Researcher: The target is a DUF3006 domain-containing protein from a Clostridiales bacterium, and the binder is an antibody Fv.

Target sequence: MIDRFLSYSLRWACPIKLVYLQDGQMKTGNITVVSLGEDSFEYTTARKKTPQTMQVADVLAASYARGDDGDTLKKERQAQEKETDEG

Starting design: VH: EVQLVESGGGLVQPGGSLRLSCAASGFTISSYPMHWVRQAPGKGLEWVASIILRSDSTSYADSVKGRFTISADTSKNTAYLQMNSLRAEDTAVYYCARSKEYEPTTRPGTYVPVIAYWGQGTLVTVSS VL: DIQMTQSPSSLSASVGDRVTITCRASQSISYYLAWYQQKPGKAPKLLIYSASNLQSGVPSRFSGSRSGTDFTLTISSLQPEDFATYYCQQFATRELTFGQGTKVEIK

Co-folded model of the target and the binder:
């Protein structure tokens, strides 16, 4: 579940919204993934363009950013093919 | 059918400029990350540049940063590589490439930015 | 920068041999690795993505595996059409990196 949003952000170089733990506190913010590792990933934010690192275990939830429907390209391809997505 | 056709290669002097074109068919270039990958004669593959039209993002290998510019014209469904300040080490076959689409078979809903489609390449020779 | 180190640089093998090619990443890249086959004068062809997933249309004698940052491409029984150069490529970042290649030749 979380991996889908992280890989989406990496693939499209676009922000996603995370809910995460920092110093025991729940935080929410938009991030853009720049690299994926086994247990951690690097990201940037609108405020800070220098890569930062977050542990995957600290991510509680992920979603598309506001105004991003996430699957526009998939939706367009499905309409063009006139068939179910067999991927 | 996905097809990528490169053109614009040729012989150019060091310090010169050249523009490569990649005419795409069978898909819309705004719908997939697009790449240039080069291969010097007898050598391995080297990624050069990528463009993601959806997010208006570009990226470059350190070896070409500041000299090469990737761009696209969606009305012509064509990607471009503008190469300036050319050097002998830029001599290579240049491939246009497209990323694989959605990957349903790795993890459910995972997006995989792997290259899946390649053109046949265009040769650029930088020589005095 | 993520560097991909391939070994061996070349190998000689006979039809029917089991062939193993390895690729090591300079840092953790999880499963974000692909293998390509390239024949002389041709564009590369995707064989395996996400370390172990076989691309559609690729024969089942090709397989990929991962142990930490070490990745292996295996050809279980080499066929005449498998003599080629093989490349690994990481896609854990948008700044893609290829290994230097492994040439598989007829013994």
């Amino acid at each position: 579940m979380i991996d889908r949003f992280l890989s989406y952000s990496l693939r499209w170089a676009c922000p996603i919204k995370l809910v995460y733990l920092q110093d025991g506190q729940m935080k929410t913010g938009n991030i853009t993934v720049v690299s994926l590792g086994e247990d951690s990933f690097e990201y940037t934010t609108a405020r800070k363009k220098t890569p930062q690192t977050m542990q995957v275990a600290d991510v509680l939830a992920a979603s598309y950013a506001r105004g991003d429907d996430g699957d526009t390209l998939k939706k367009e391809r499905q309409a063009q093919e006139k068939e179910t997505d067999e991927g | 059918e996905v097809q990528l056709v490169e053109s614009g290669g040729g012989l150019v002097q060091p310090g010169g400029s050249l523009r490569l074109s990649c005419a795409a068919s069978g898909f819309t270039i705004s719908s997939y990350p697009m790449h240039w990958v080069r291969q010097a004669p007898g050598k391995g593959l080297e990624w050069v540049a990528s463009i993601i039209l959806r997010s208006d993002s570009t990226s470059y290998a350190d070896s070409v940063k500041g000299r090469f510019t990737i761009s696209a014209d969606t009305s012509k469904n064509t990607a471009y590589l503008q190469m300036n300040s050319l050097r002998a080490e830029d001599t290579a076959v240049y491939y246009c490439a497209r990323s694989k689409e959605y990957e349903p078979t790795t993890r459910p809903g995972t997006y995989v930015p792997v290259i899946a489609y390649w053109g046949q390449g265009t040769l650029v020779t930088v020589s005095s | 920068d993520i560097q991909m180190t391939q070994s061996p640089s070349s190998l000689s093998a006979s039809v029917g041999d089991r062939v193993t090619i390895t690729c090591r990443a300079s840092q953790s890249i999880s499963y974000y690795l692909a293998w390509y086959q390239q024949k002389p004068g041709k564009a590369p062809k995707l064989l395996i993505y996400s370390a172990s997933n076989l691309q559609s249309g690729v024969p089942s004698r090709f397989s990929g595996s991962r142990s930490g940052t070490d990745f292996t491409l295996t050809i279980s029984s080499l066929q005449p059409e498998d003599f080629a150069t093989y490349y690994c490529q990481q896609f854990a970042t948008r700044e893609l990196t290829f290994g230097q290649g492994t040439k598989v030749e007829i013994k």

How does the starting design sit?

Modeller: Every structure and effect here comes from a computed prediction of the complex, not from measurement. Binder residues carry HC or LC for heavy or light chain, numbered sequentially along each chain.

The heavy chain covers a target helix bearing Arg11 and Trp12. HC Pro33 lies against both, HC Ile52 and HC Arg54 meet the tryptophan, and the CDR-H3 backbone hydrogen-bonds to the arginine. LC Ala92 pairs backbone to backbone with Leu36 in a target strand, LC Arg94 reaches the backbone of both helix and strand, and LC Arg66 forms a salt bridge with target Glu38. This design is our first reference, the best so far, on which each round builds.

Researcher: What does HC V112D with LC S28N/A92H do?

Modeller: It is predicted to bind worse. HC Asp112 keeps the backbone hydrogen bond to target Arg11, and LC His92 adds contact with target Ser35 and Leu36. However, the pose shifts, and both LC Asn28 and LC Ser30 lack the earlier hydrogen bonds to target Glu38. No single replacement can be blamed.

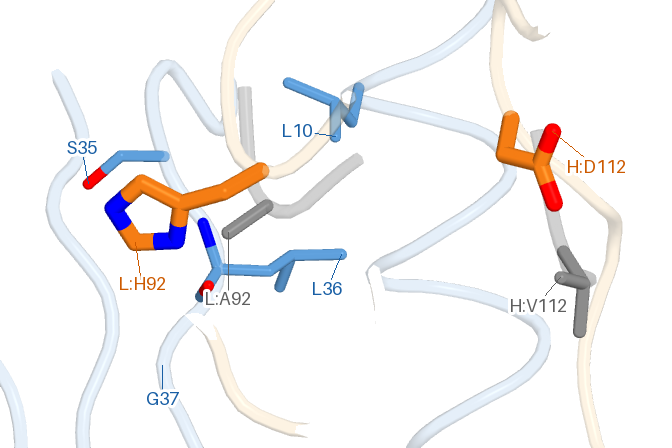
LC A92H and HC V112D with target Leu10, Ser35 and Leu36; old side chains are gray, new ones orange and target residues blue. In every panel, a dashed line is a polar contact in that particular model; the text counts only contacts that most of the models share.

Researcher: And LC R94K, in CDR-L3?

Modeller: Predicted affinity is lower. The arginine hydrogen-bonds to the backbone of target Ser9, Leu10 and Val33 and rests against Leu10 and Ala13. Lysine only grazes target Leu10 and Val34. The charge is unchanged, so the likely loss is arginine's broad guanidinium group, which can bond to several carbonyls at once.

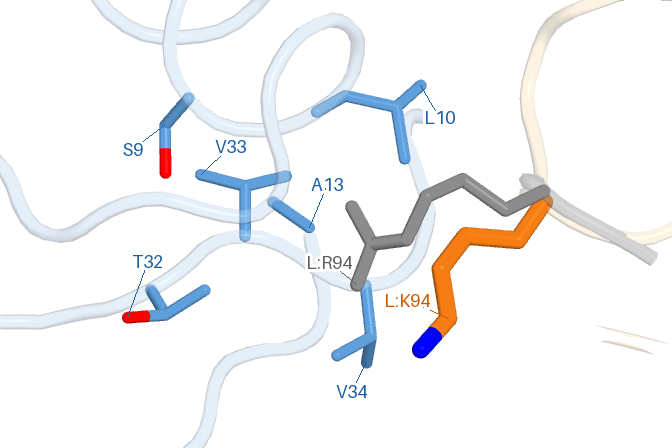
LC R94K with target Ser9, Leu10, Ala13 and Val33.

Researcher: What about HC Y32Q/I52G with LC Y31L?

Modeller: The predicted effect is negative. HC Gln32 gains a hydrogen bond to target Arg11, but HC Gly52 gives up most of the contact with target Trp12, and HC Tyr111 loses its packing against target Ser7 and Arg11. LC position 31 has no lasting contact either way. Lost packing may outweigh the new polar contacts, though this round cannot separate the replacements.

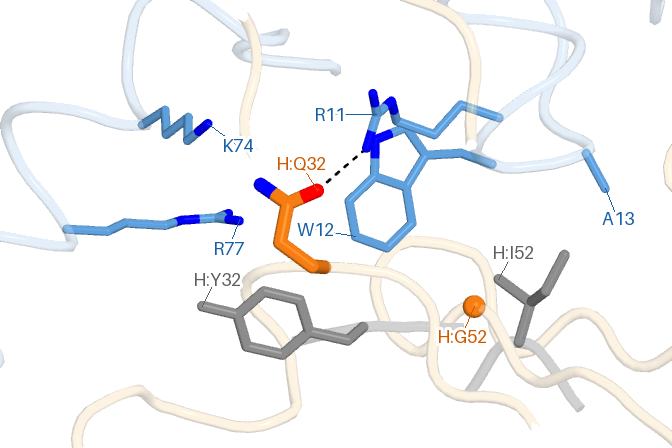
HC Y32Q/I52G with target Arg11, Trp12 and Ala13.

Researcher: How does HC S99I with LC Y32F/A92I fare?

Modeller: It is predicted to bind far worse. In the reference, LC Tyr32 and LC Ala92 both engage target Leu36, while HC Ser99 just brushes target Arg11. The variant cannot be placed reliably, so there are no new contacts to explain the drop.

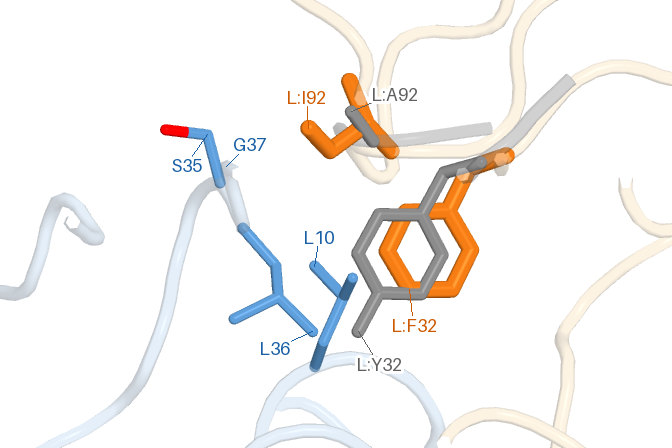
LC Y32F/A92I with target Leu10, Ser35 and Leu36.

Researcher: What comes of HC R54K/S99Q/P113G?

Modeller: The combination is predicted to stabilize the complex and becomes the reference. HC Gln99 now hydrogen-bonds to target Arg11, and HC Val112 gains packing there. HC Lys54 stays against target Trp12 but loses the arginine's links to target Tyr8 and Asp68, while HC Gly113 drops the proline's faint contacts. A closer fit around target Arg11 is a plausible cause, but the credit belongs to the three together.

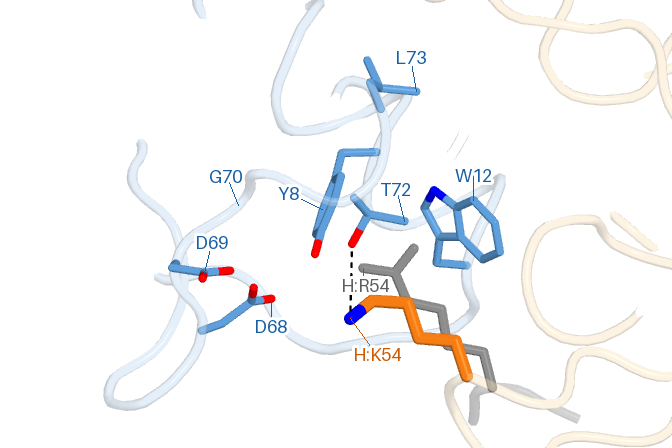
HC R54K with target Tyr8, Trp12 and Asp68.

Researcher: What does LC R94N do on that reference?

Modeller: Predicted affinity is much lower, and no dependable pose emerges. Asparagine can donate hydrogen bonds, but is probably too short to bridge the target's helix and strand as arginine does.

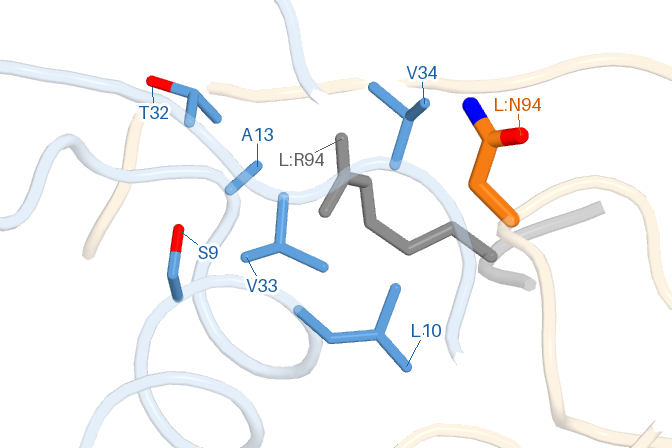
LC R94N laid onto the earlier design's pose, with target Ser9, Leu10 and Val33.

Researcher: And LC R94M?

Modeller: The predicted effect is strongly negative, again with the placement uncertain. Methionine is long and might mimic arginine's packing against target Leu10 and Ala13, but its side chain has no hydrogen bond to donate.

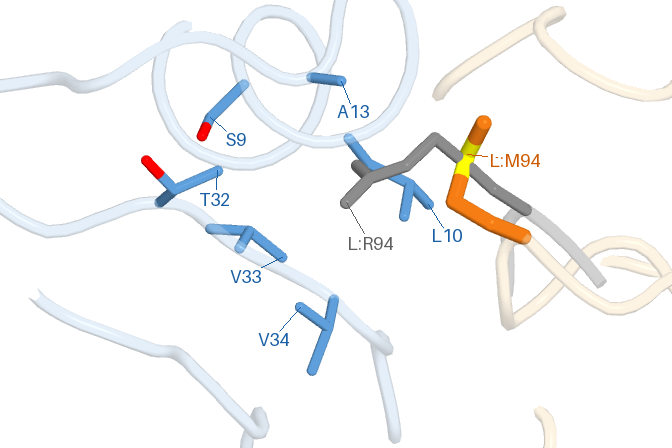
LC R94M laid onto the earlier design's pose, with target Leu10, Ala13 and Val33.

Researcher: What about LC R94L?

Modeller: It too is predicted to bind far worse, with no trustworthy pose. Leucine offers neither the reach nor the donors. Taken together, the four replacements suggest that this site needs both arginine's length and its multiple hydrogen bonds.

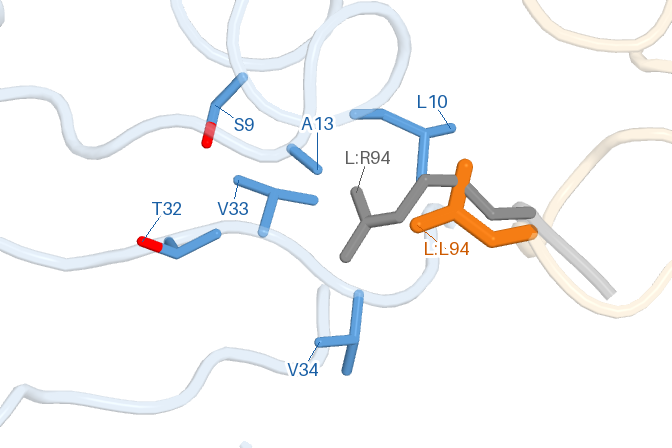
LC R94L laid onto the earlier design's pose, with target Ser9, Leu10 and Val33.

Researcher: What happens with HC Q99I?

Modeller: Predicted affinity is about the same, so glutamine stays. Isoleucine trades the hydrogen bond to target Arg11 for packing, while HC Pro33 loses its packing and HC Lys100 its backbone bond to that residue. The changes may roughly cancel. This tolerance hints that the light chain replacements drive the earlier drop involving HC Ile99, although the background differs.

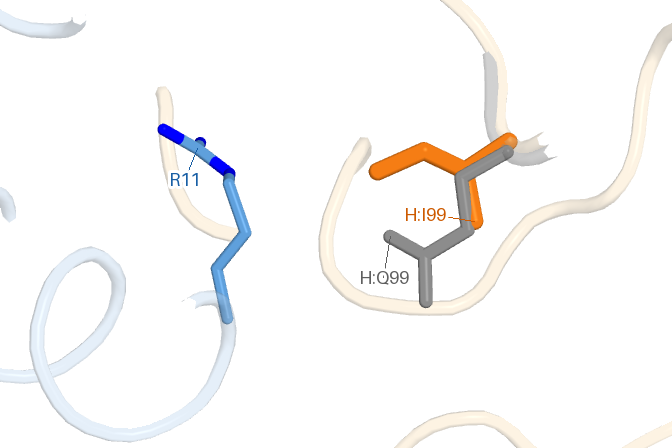
HC Q99I with target Arg11, the old binder laid onto the new pose.

Researcher: And HC I52E, in CDR-H2?

Modeller: It is predicted to destabilize the complex greatly. Isoleucine lies against target Trp12, whereas the glutamate variant has no reliable placement. Burying a carboxylate against that ring would probably be costly. Glycine here also belongs to a losing round, consistent with a need for nonpolar bulk.

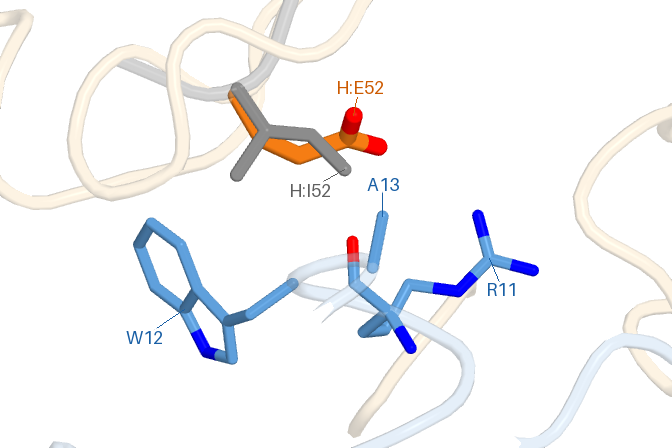
HC I52E with target Arg11, Trp12 and Ala13.

Researcher: How about HC G26A?

Modeller: The predicted effect is neutral, and the reference stands. This CDR-H1 glycine only skims target Gln80 and Glu83, and alanine makes no persistent contact. Elsewhere, HC Lys54 gains packing with target Tyr8 and HC Gly109 a backbone bond to target Ser7, without evident benefit.

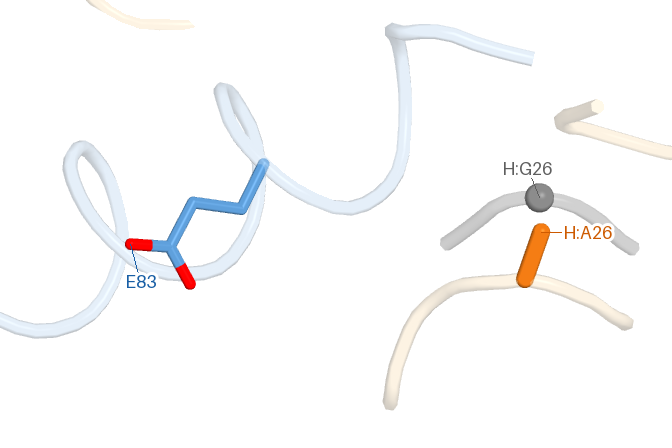
HC G26A with target Glu83.

Researcher: What does HC Q99Y do?

Modeller: It is predicted to bind better and is carried forward. Tyrosine replaces the hydrogen bond to target Arg11 with packing. Isoleucine also packs there without a gain, so the advantage may come from the aromatic ring, which suits a flat, positive guanidinium group, or from leaving neighbouring contacts intact.

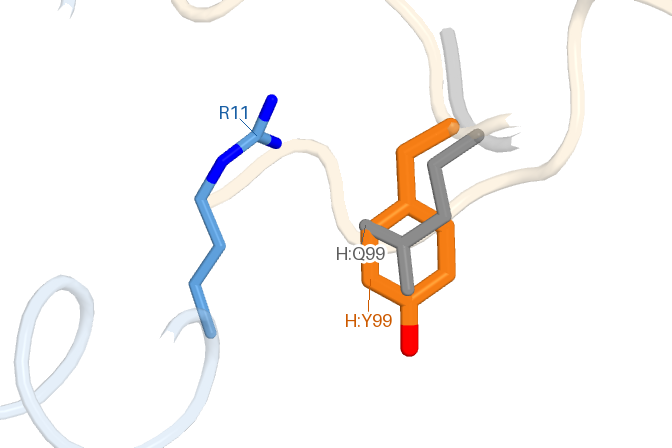
HC Q99Y with target Arg11.

Researcher: And LC N53S?

Modeller: Predicted affinity is essentially unchanged, and the replacement is not kept. Neither side chain at this CDR-L2 position has a sustained contact with the target, which fits the lack of effect.

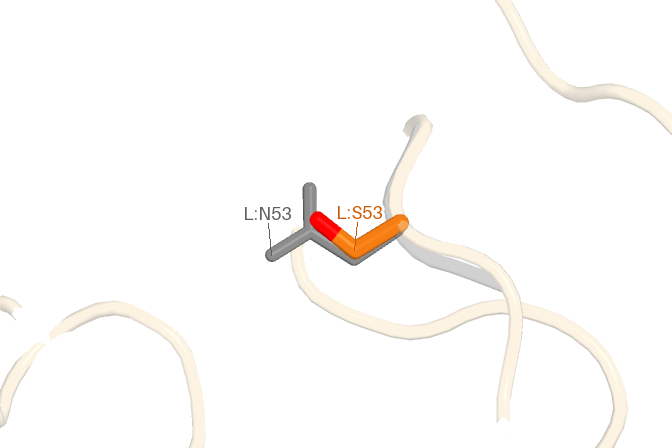
LC N53S, the old binder laid onto the new pose, with no target residue close enough to draw.

Researcher: What about LC F91D?

Modeller: The predicted effect is positive, making this the reference. Phenylalanine has only a glancing contact with target Leu10. Aspartate forms a salt bridge with target Arg11, packs against it and adds a backbone hydrogen bond. HC Lys100 and HC Val112 lose their backbone bonds to that arginine, while the heavy chain gains packing with target Arg4, Ala13 and Cys14. Giving the enclosed positive charge a negative partner probably outweighs the lost bonds.

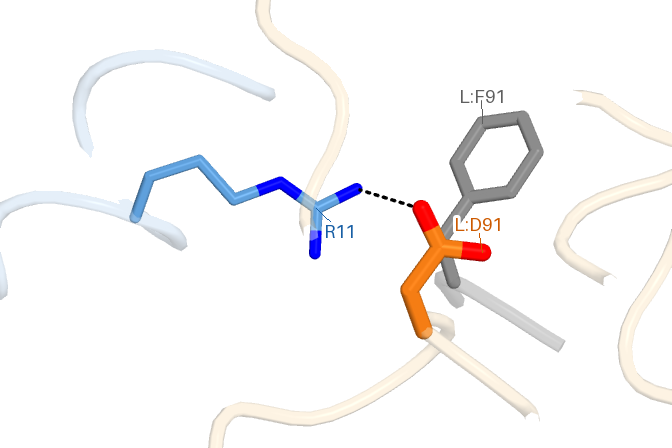
LC F91D with target Arg11.

Researcher: How does HC E101K fare?

Modeller: It is predicted to bind worse. The glutamate has no stable contact in the reference, and lysine reaches target Gln80. The pose shifts, however: LC Asp91 loses its backbone bond to target Arg11, and HC Tyr111 loses packing with target Arg4 and a backbone bond to Ser7. LC Tyr32 picks up a bond to that serine, apparently too little to compensate.

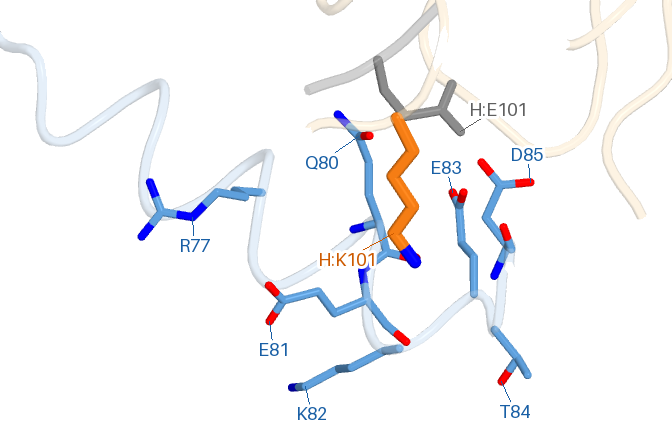
HC E101K with target Arg77, Gln80 and Glu81.

Researcher: Which design is best overall?

Modeller: The one carrying HC R54K/S99Y/P113G and LC F91D. It is predicted to bind far better than the start, with a confidently modelled interface.

Final design: VH: EVQLVESGGGLVQPGGSLRLSCAASGFTISSYPMHWVRQAPGKGLEWVASIILKSDSTSYADSVKGRFTISADTSKNTAYLQMNSLRAEDTAVYYCARYKEYEPTTRPGTYVGVIAYWGQGTLVTVSS VL: DIQMTQSPSSLSASVGDRVTITCRASQSISYYLAWYQQKPGKAPKLLIYSASNLQSGVPSRFSGSRSGTDFTLTISSLQPEDFATYYCQQDATRELTFGQGTKVEIK

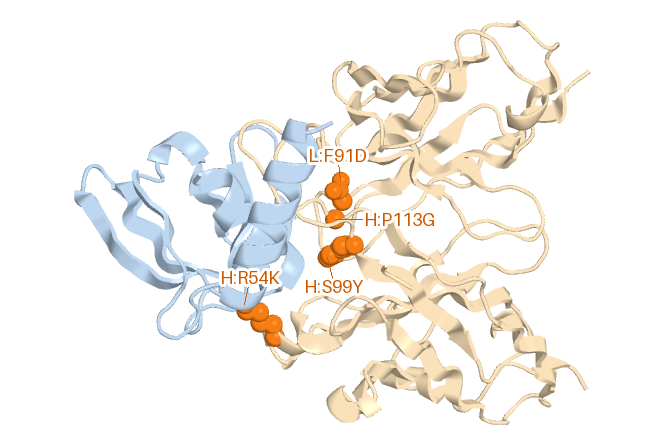
The whole final complex, with the target pale blue, the binder pale orange and side chains that differ from the start as orange spheres.

Researcher: What does this target want from a binder?

Modeller: The predictions favor surrounding target Arg11 with an aromatic side chain at HC 99 and an acidic one at LC 91. Target Trp12 suits nonpolar packing from HC Ile52, supported by HC Tyr32, HC Pro33 and HC Tyr111. HC Lys54 also covers it and, in the final model, bonds to target Tyr8 and Asp68.

Along the target strand, they favor arginine at LC 94 to bridge to the helix, backbone pairing between LC Ala92 and target Leu36, and polar partners for nearby target Glu38 in LC Ser30 and LC Arg66.

They disfavor replacing LC Arg94, even with lysine, and putting glutamate at HC 52 or lysine at HC 101. Larger residues at LC 92 are suspect, though they appear only in combinations. Small changes at the margins, such as HC 26 and LC 53, bring no predicted gain.